# Swapping residues in a minibinder for a PpiC domain protein

The surface this binder covers is mostly helical, with nonpolar side chains lying between acidic residues on one side and basic ones on the other. It belongs to a PpiC domain-containing protein from Nitrospinota, and the sequence here may be just one domain. Nothing below is measured: structures and binding outcomes alike are predictions.

Target sequence: MASSRKVQIRHIVVAKEDVANLLKETIEAVSGEVPRVKMLMRLAEKYSLCKSKDEGGNLGWLDLNWEDFSPGSFSSPSQEYFTFDNHEFEAHLRAEGKRQALNKGVVYGPVETPQGRHIFMIAQENITHRL

Starting binder, 91 residues: DEDLEEIIDDFLDALNGFLNFVELIKEFLEEEGDEEEEEAFKRAVERRLRRFEGEVEEIIRELERNDLRRPVKELRKKWRLRKKLVRALLQ

This is the structural model for those sequences.
């Protein structure tokens, strides 16, 4: 049985690991999935080093379980993307998704890339099961 | 020995950056946050301080292992002052 799990990722990028850890723990101390995402969005808009800060850290959608398949399938690049220079971050997300379920309401990171230290959450998800 | 001096400098840089960001986030939450968010932030800061305390105690043990008494005294003083300043910011 195959399934598709598309997730919307929001993140914050900062230069120093200790700052990333403070932001992560601040978000984690807020109770509830939605309030945590809202806190992450506000902190991203204020402090993130990534251009995604202008959209509350929004990196868009990624399909964690599907790879390329049959010709003729059409998907918009805006549904499966990362911002510039995020190859290592995308690879981390895909590896984590294979190792264990990535869950809404959980704050992940810090993940180090040349851009800095990333903390992130799944803001939304869409799971489609194929029969 | 030179590695220890670098480790101490890195620790103090991290601690100073932490203190600066605590001040920034506290000001942000006073303007745009609510009481629950402020209390959550205080808990996060205290948790990070405990981790810094563990780190400084490890550095101190290494300094004591190398019989470097004056650096131990100086580091303890700097740590205690920074911890006190962070807690004062949370008042």
């Amino acid at each position: 049985m195959a399934s598709s799990r598309k997730v919307q990722i929001r993140h914050i990028v900062v230069a120093k690991e200790d700052v990333a850890n403070l932001l992560k723990e601040t978000i984690e101390a807020v109770s509830g999935e939605v309030p945590r995402v809202k806190m992450l969005m506000r902190l991203a808009e204020k402090y993130s080093l990534c251009k995604s800060k202008d959209e509350g850290g929004n990196l868009g959608w990624l399909d964690l379980n599907w790879e390329d398949f049959s010709p003729g399938s059409f998907s918009s690049p805006s549904q499966e993307y990362f911002t510039f220079d995020n190859h290592e971050f995308e690879a981390h997300l895909r590896a984590e998704g294979k190792r264990q379920a990535l869950n809404k309401g959980v704050v992940y990171g810090p993940v180090e890339t040349p851009q800095g230290r990333h903390i992130f959450m799944i803001a939304q998800e869409n799971i489609t099961h194929r029969l | 020995d030179e590695d220890l001096e670098e480790i101490i400098d890195d620790f103090l840089d991290a601690l100073n950056g932490f203190l600066n960001f605590v001040e920034l986030i506290k000001e942000f939450l006073e303007e745009e946050g609510d009481e629950e968010e402020e209390e959550a932030f205080k808990r996060a800061v205290e948790r990070r301080l405990r981790r810094f305390e563990g780190e400084v105690e490890e550095i101190i043990r290494e300094l004591e292992r190398n019989d470097l008494r004056r650096p131990v005294k100086e580091l303890r003083k700097k740590w205690r002052l920074r911890k006190k300043l962070v807690r004062a910011l949370l008042q």

The binder's first two helices face the target. Each round makes one or more swaps in the parent, meaning the best design so far, and is compared with it.

## Round 1: F52S

Binder Phe52, on helix 2, rests against target Asp18. With F52S, the predicted association seems to deteriorate. The variant has no reliable placement on the target, perhaps because serine is too small to cover what the ring covers.

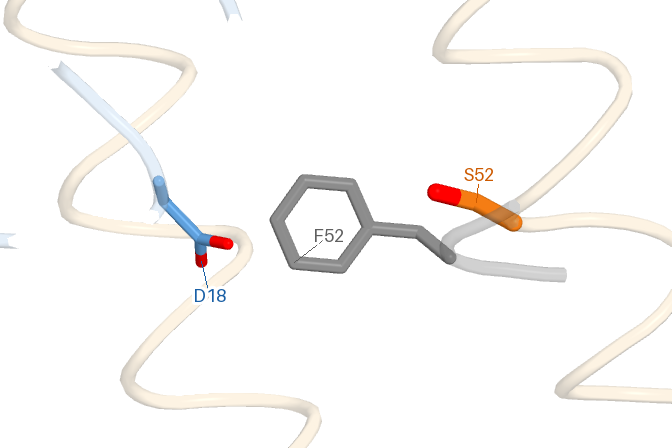
F52S near target Asp18, with the old side chain gray, the new one orange and target residues blue, as in all the close-ups. These views use one predicted model apiece and draw its polar contacts as dashes; the text follows the consensus of the predictions, so the two can differ.

## Round 2: F41W

Binder Phe41, on helix 2, packs against target Leu22 and Thr26. What is modeled here is F41W, and it appears to impair binding. No convincing complex emerges. Tryptophan is still aromatic, so its extra bulk is the likely problem.

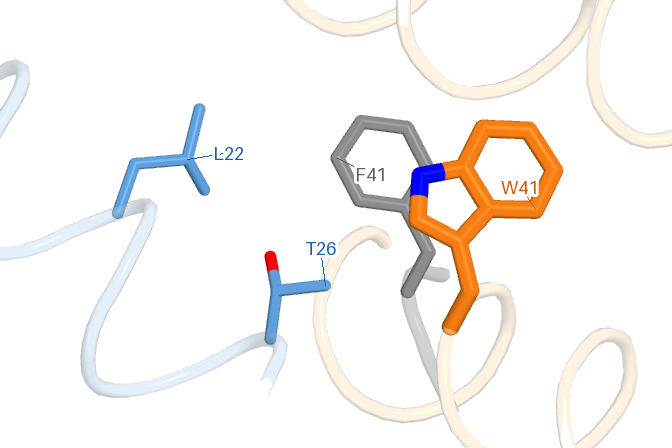
F41W beside target Leu22 and Thr26.

## Round 3: N20Q, L24I and F52M

On binder helix 1, Asn20 has no persistent target contact and Leu24 forms a backbone hydrogen bond with target Tyr47; Phe52 meets target Asp18. With all three swaps, the binder is predicted to underperform the parent. Its placement is uncertain, and no single swap can be blamed, though losing the Phe52 ring would echo round 1.

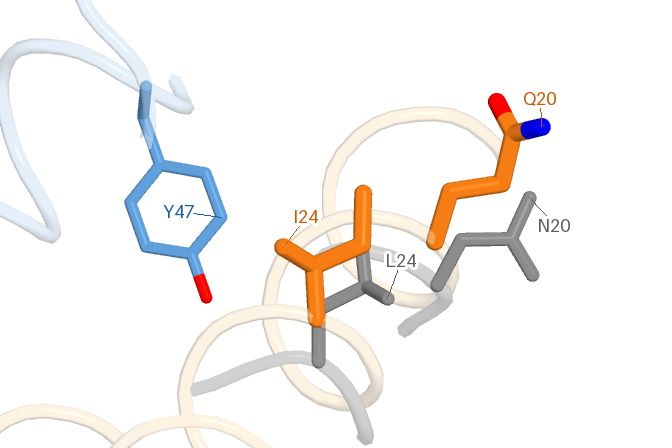
L24I and N20Q, shown with target Tyr47.

## Round 4: A40V

Binder Ala40, on helix 2, sits against target Ala29. The A40V swap lowers the predicted affinity and leaves the binding mode unresolved. Alanine against alanine suggests a close approach, where a branched side chain may not fit.

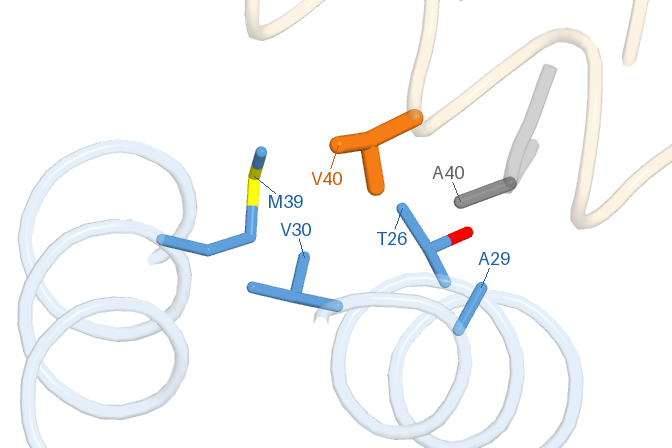
A40V among target Thr26, Ala29, Val30 and Met39.

## Round 5: L29V

Binder Leu29, on helix 1, only grazes target Met39. The predicted call for L29V is reduced binding, with no dependable pose. So light a contact explains little, but valine is less comfortable in a helix and may disturb the binder itself.

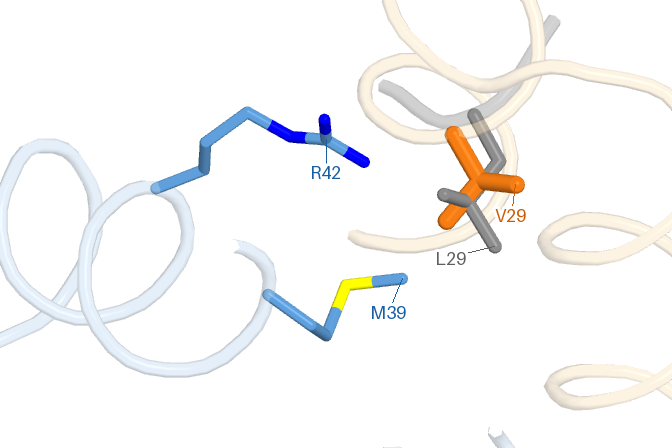
L29V near target Met39 and Arg42.

## Round 6: R51K

Binder Arg51, on helix 2, forms a salt bridge with target Glu25. With R51K, the modeled association seems to improve. Lys51 makes no lasting target contact, so the contacts don't explain the gain. The bridge may be dispensable because binder Arg47 and Arg48 also pair with Glu25 in the parent. R51K is carried forward.

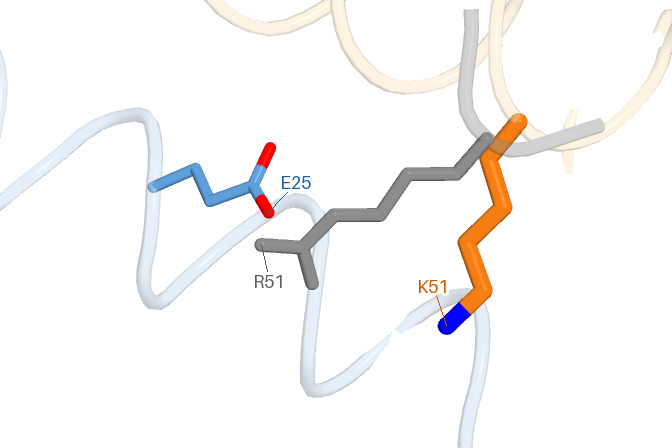
R51K with target Glu25.

## Round 7: E37M

Binder Glu37, on helix 2, lies against target Met39 and pairs with target Arg42. Modeling E37M suggests that it impairs binding. The variant finds no well-defined position. Methionine could plausibly keep the nonpolar contact, but it has no charge to offer the arginine.

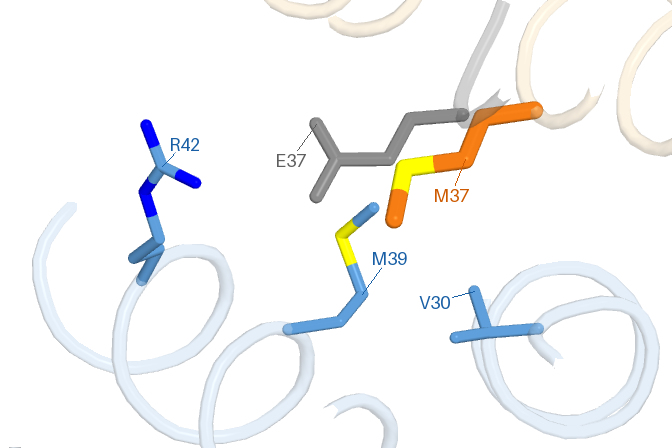
E37M near target Val30, Met39 and Arg42.

## Round 8: A44G

Binder Ala44, on helix 2, nestles against target Glu25 and Thr26. With A44G, the binder falls far below the parent in the prediction, and no trustworthy pose remains. Glycine removes the methyl group and makes the helix more flexible, and either could be costly in the middle of an interface.

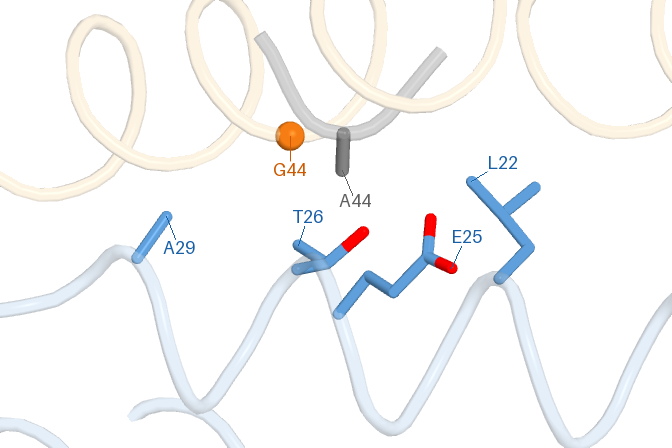
A44G facing target Leu22, Glu25, Thr26 and Ala29.

## Round 9: V45L

Binder Val45, on helix 2, brushes target Leu22. The V45L swap increases the computed affinity.

Leu45 touches Leu22 just as lightly, and the differences appear elsewhere. Binder Phe18 now reaches target Asp18, binder Glu36 hydrogen-bonds to the backbone of target Ser31, and binder Arg47 takes over from Arg48 in packing against target Glu25. Leucine suits a helix better than valine and may help this one settle against the target. V45L joins R51K in the parent.

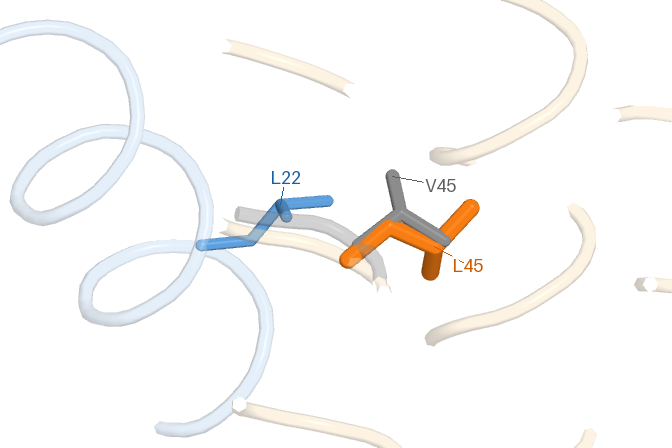
V45L beside target Leu22.

## Round 10: A40S

Binder Ala40 still leans on target Ala29. The prediction for A40S is sharply reduced binding, with no credible placement. Serine is barely larger than alanine, so size is probably not the whole story. A hydroxyl may be poorly accommodated in this nonpolar contact.

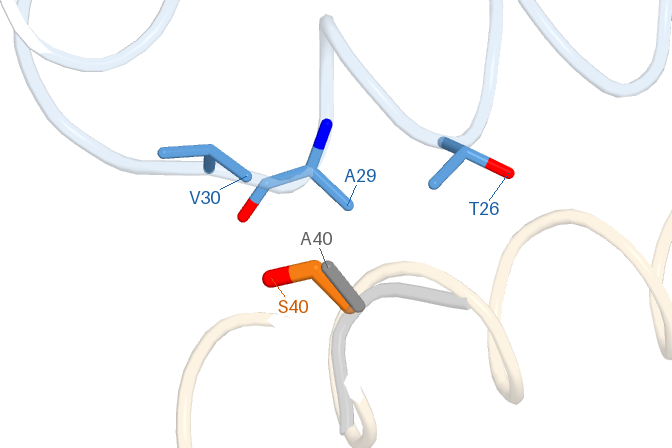
A40S, with the variant laid onto the earlier design's pose, near target Thr26, Ala29 and Val30.

## Round 11: A40Y

The same binder alanine, opposite target Ala29, now becomes tyrosine. With A40Y, the predicted association seems to weaken. Tyr40 does contact Ala29, but the binder adopts a different pose, presumably to make room for the ring. Taken together, the swaps here suggest a need for something both small and nonpolar.

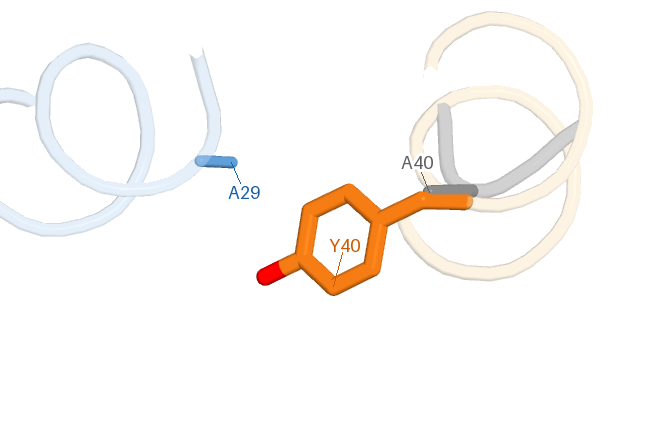
A40Y beside target Ala29, with the old binder laid onto the new pose.

## Round 12: R48Q

Binder Arg48, on helix 2, forms salt bridges with target Asp18 and Glu25 while lying along Asn21 and Leu22. Here the modeled swap is R48Q, and it appears to impair binding severely. No stable placement is found. Glutamine is shorter and neutral, so it probably cannot tie the acidic residues together.

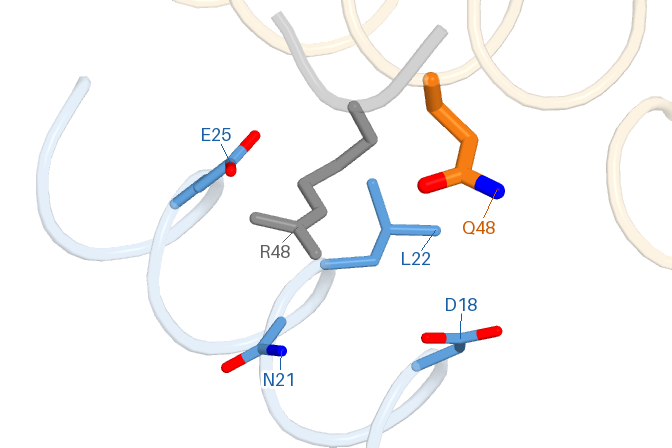
R48Q among target Asp18, Asn21, Leu22 and Glu25.

## Round 13: E37M

E37M returns, this time in the parent carrying R51K and V45L, where binder Glu37 still meets target Met39 and Arg42. The variant is predicted to underperform the parent.

Met37 keeps the Met39 contact but loses the salt bridge. Binder Glu32 pairs with Arg42 instead, while binder Glu36 loses its hydrogen bond to target Ser31. The substitute bridge apparently does not make up the difference, which fits round 7.

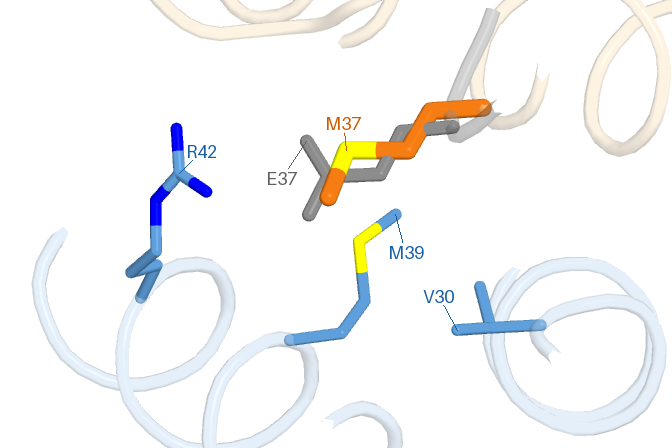
E37M with target Val30, Met39 and Arg42.

## Round 14: V22F

Binder Val22, on helix 1, makes only glancing contact with target Leu22. The V22F swap greatly decreases the predicted affinity, and the complex is no longer well defined. A light contact need not mean spare room: the ring may crowd the target or the binder's own helices.

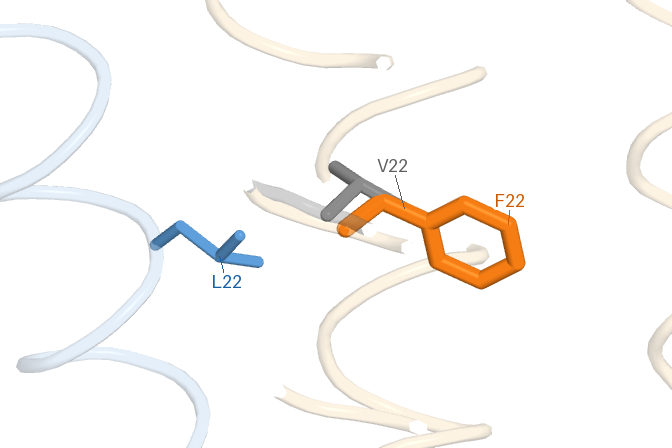
V22F next to target Leu22.

## Round 15: R48H

Binder Arg48, which spans target Asp18 and Glu25 and rests on Asn21 and Leu22, becomes histidine. The predicted call is much weaker binding, without a reliable pose. Like glutamine, histidine is shorter than arginine, and it is mostly uncharged at neutral pH. Both results suggest that reach and positive charge matter here.

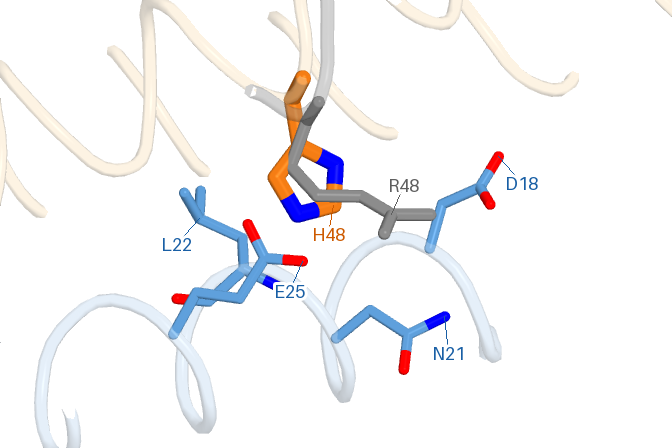
R48H among target Asp18, Asn21, Leu22 and Glu25.

## Round 16: E36V

Binder Glu36, on helix 2, hydrogen-bonds to the backbone of target Ser31, in a loop. With E36V, the modeled association seems to deteriorate badly.

Val36 holds no consistent contact, and the binder shifts. Its Phe21 leaves target Val19 for Leu22, Thr26 and Leu43, its Phe18 loses target Asp18, and its Leu24 loses the hydrogen bond to target Tyr47. Valine's side chain cannot hydrogen-bond, so the glutamate may be helping to keep the binder in register.

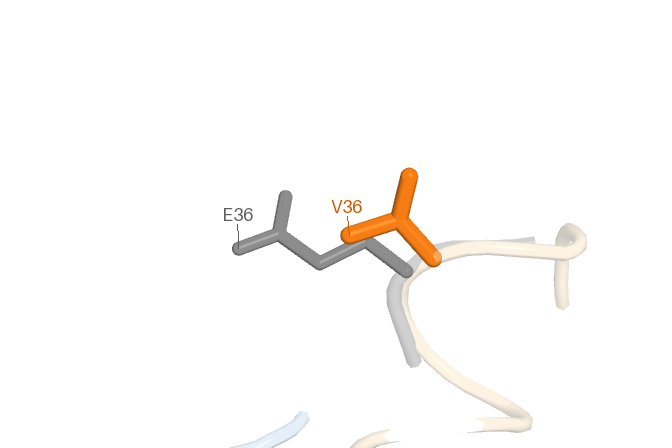
E36V, with the old binder laid onto the new pose and no target residue close enough to draw.

## Round 17: F21S, F28E and R47N

On binder helix 1, Phe21 contacts target Val19 and Tyr47, and Phe28 lies against target Arg42, Leu43 and Lys46. On helix 2, binder Arg47 rests on target Glu25. Modeled together, F21S, F28E and R47N appear to enhance binding greatly.

Ser21 keeps only the Val19 contact, and Asn47 just skims Glu25. Glu28 forms salt bridges with Arg42 and Lys46 and still packs against the lysine. Binder Glu32 also rests on and pairs with Arg42, and binder Glu36 gains contact with target Val30. An acid facing this basic patch is an appealing explanation, but no variant separates the three swaps. All are carried forward.

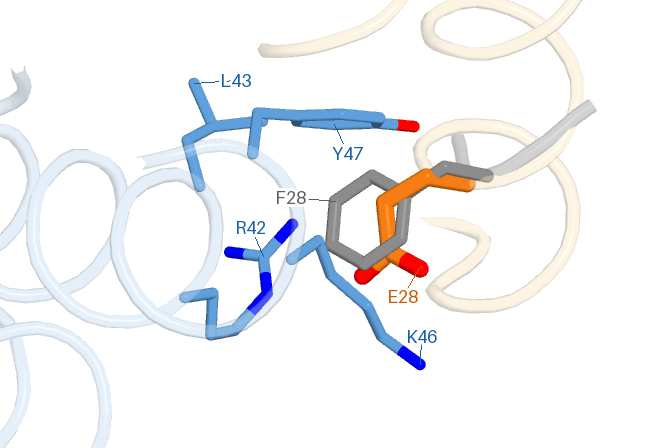
F28E facing target Arg42, Leu43, Lys46 and Tyr47.

## Round 18: F18L, A40L and A44G

In the new parent, binder Phe18 on helix 1 contacts target Asp18 and Leu22. Binder Ala40 meets target Thr26 and Ala29, and Ala44 meets Glu25 and Thr26. With these three swaps, the binder is predicted to fall far short of the parent.

No clear pose survives. A44G alone was costly in an earlier parent, as was each replacement of Ala40, so this says little about F18L.

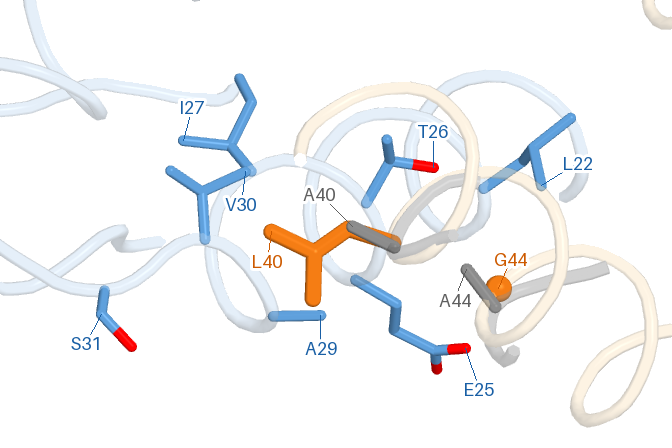
A40L and A44G, with the variant laid onto the earlier design's pose, near target Glu25, Thr26 and Ala29.

## Round 19: E37M, A44G and N47R

Binder Glu37 engages target Met39 and Arg42, Ala44 sits on target Glu25 and Thr26, and Asn47 lightly touches Glu25. Together, E37M, A44G and N47R steeply decrease the predicted affinity.

The binder slides. Met37 spreads over target Met39, Arg42, Leu43 and Lys46, Gly44 hardly meets the surface, and Arg47 pairs with target Glu25 and Glu28. Binder Glu32 and Asp34 pick up salt bridges to target Lys46 and Arg42, respectively. However, binder Phe18 loses target Asp18 and Leu22, and binder Leu24 loses its hydrogen bond to target Tyr47. The new contacts apparently cannot offset those lost. E37M and A44G each scored poorly alone, so the effect of N47R remains open.

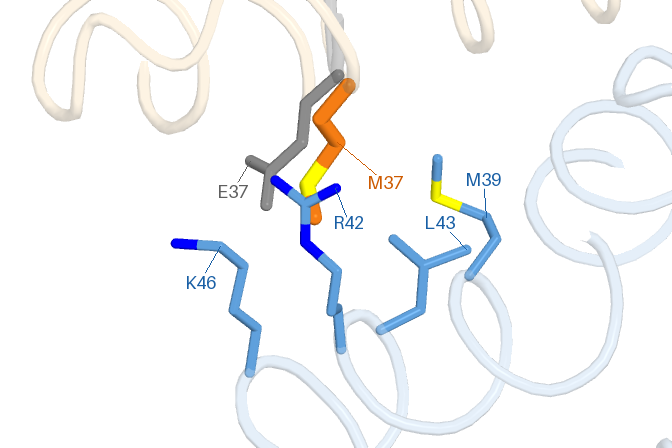
E37M near target Met39, Arg42, Leu43 and Lys46, with the old binder laid onto the new pose.

## What this target wants from a binder

The best design comes from round 17 and carries F21S, F28E, V45L, R47N and R51K. It is predicted to bind far better than the starting design, with a confidently modeled interface.

Final sequence: DEDLEEIIDDFLDALNGFLNSVELIKEELEEEGDEEEEEAFKRALENRLRKFEGEVEEIIRELERNDLRRPVKELRKKWRLRKKLVRALLQ

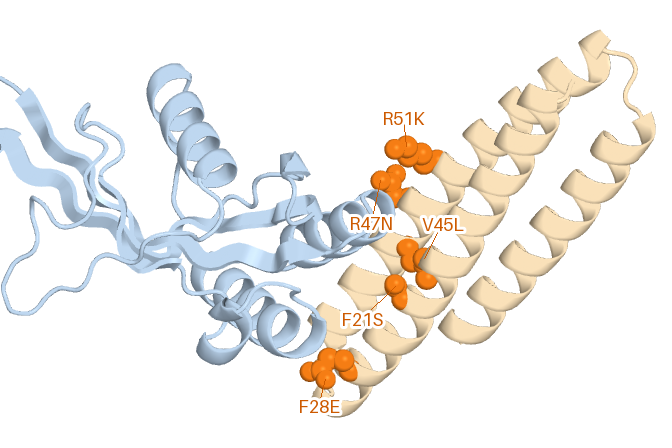
The whole final complex, with the target pale blue, the binder pale orange and side chains that differ from the start as orange spheres.

The predictions favor a snug nonpolar center. Binder Phe41 covers target Leu22 and Thr26, while Ala40 and Ala44 let helix 2 lie close to target Glu25, Thr26 and Ala29. Leucine is preferred to valine at binder positions 29 and 45. Binder Phe18 and Phe52 rest on target Asp18, and Leu24 and Ile25 engage target Tyr47.

Around that center, they favor matched charges. Binder Arg48 spans target Asp18 and Glu25, whereas the arginines at binder positions 47 and 51 appear dispensable. Binder Glu28, Glu32 and Glu37 face the basic patch of target Arg42 and Lys46, although Glu28 is only tested alongside other swaps. Binder Glu36 holds the loop at target Ser31.

The predictions argue against extra bulk at binder positions 22, 40 and 41, serine at 40 or 52, glycine at 44, a shorter neutral residue at 48, and nonpolar replacements for Glu36 or Glu37. They also caution against trusting new contacts that come with a displaced binder, since every variant here that shifts or changes the pose fares worse.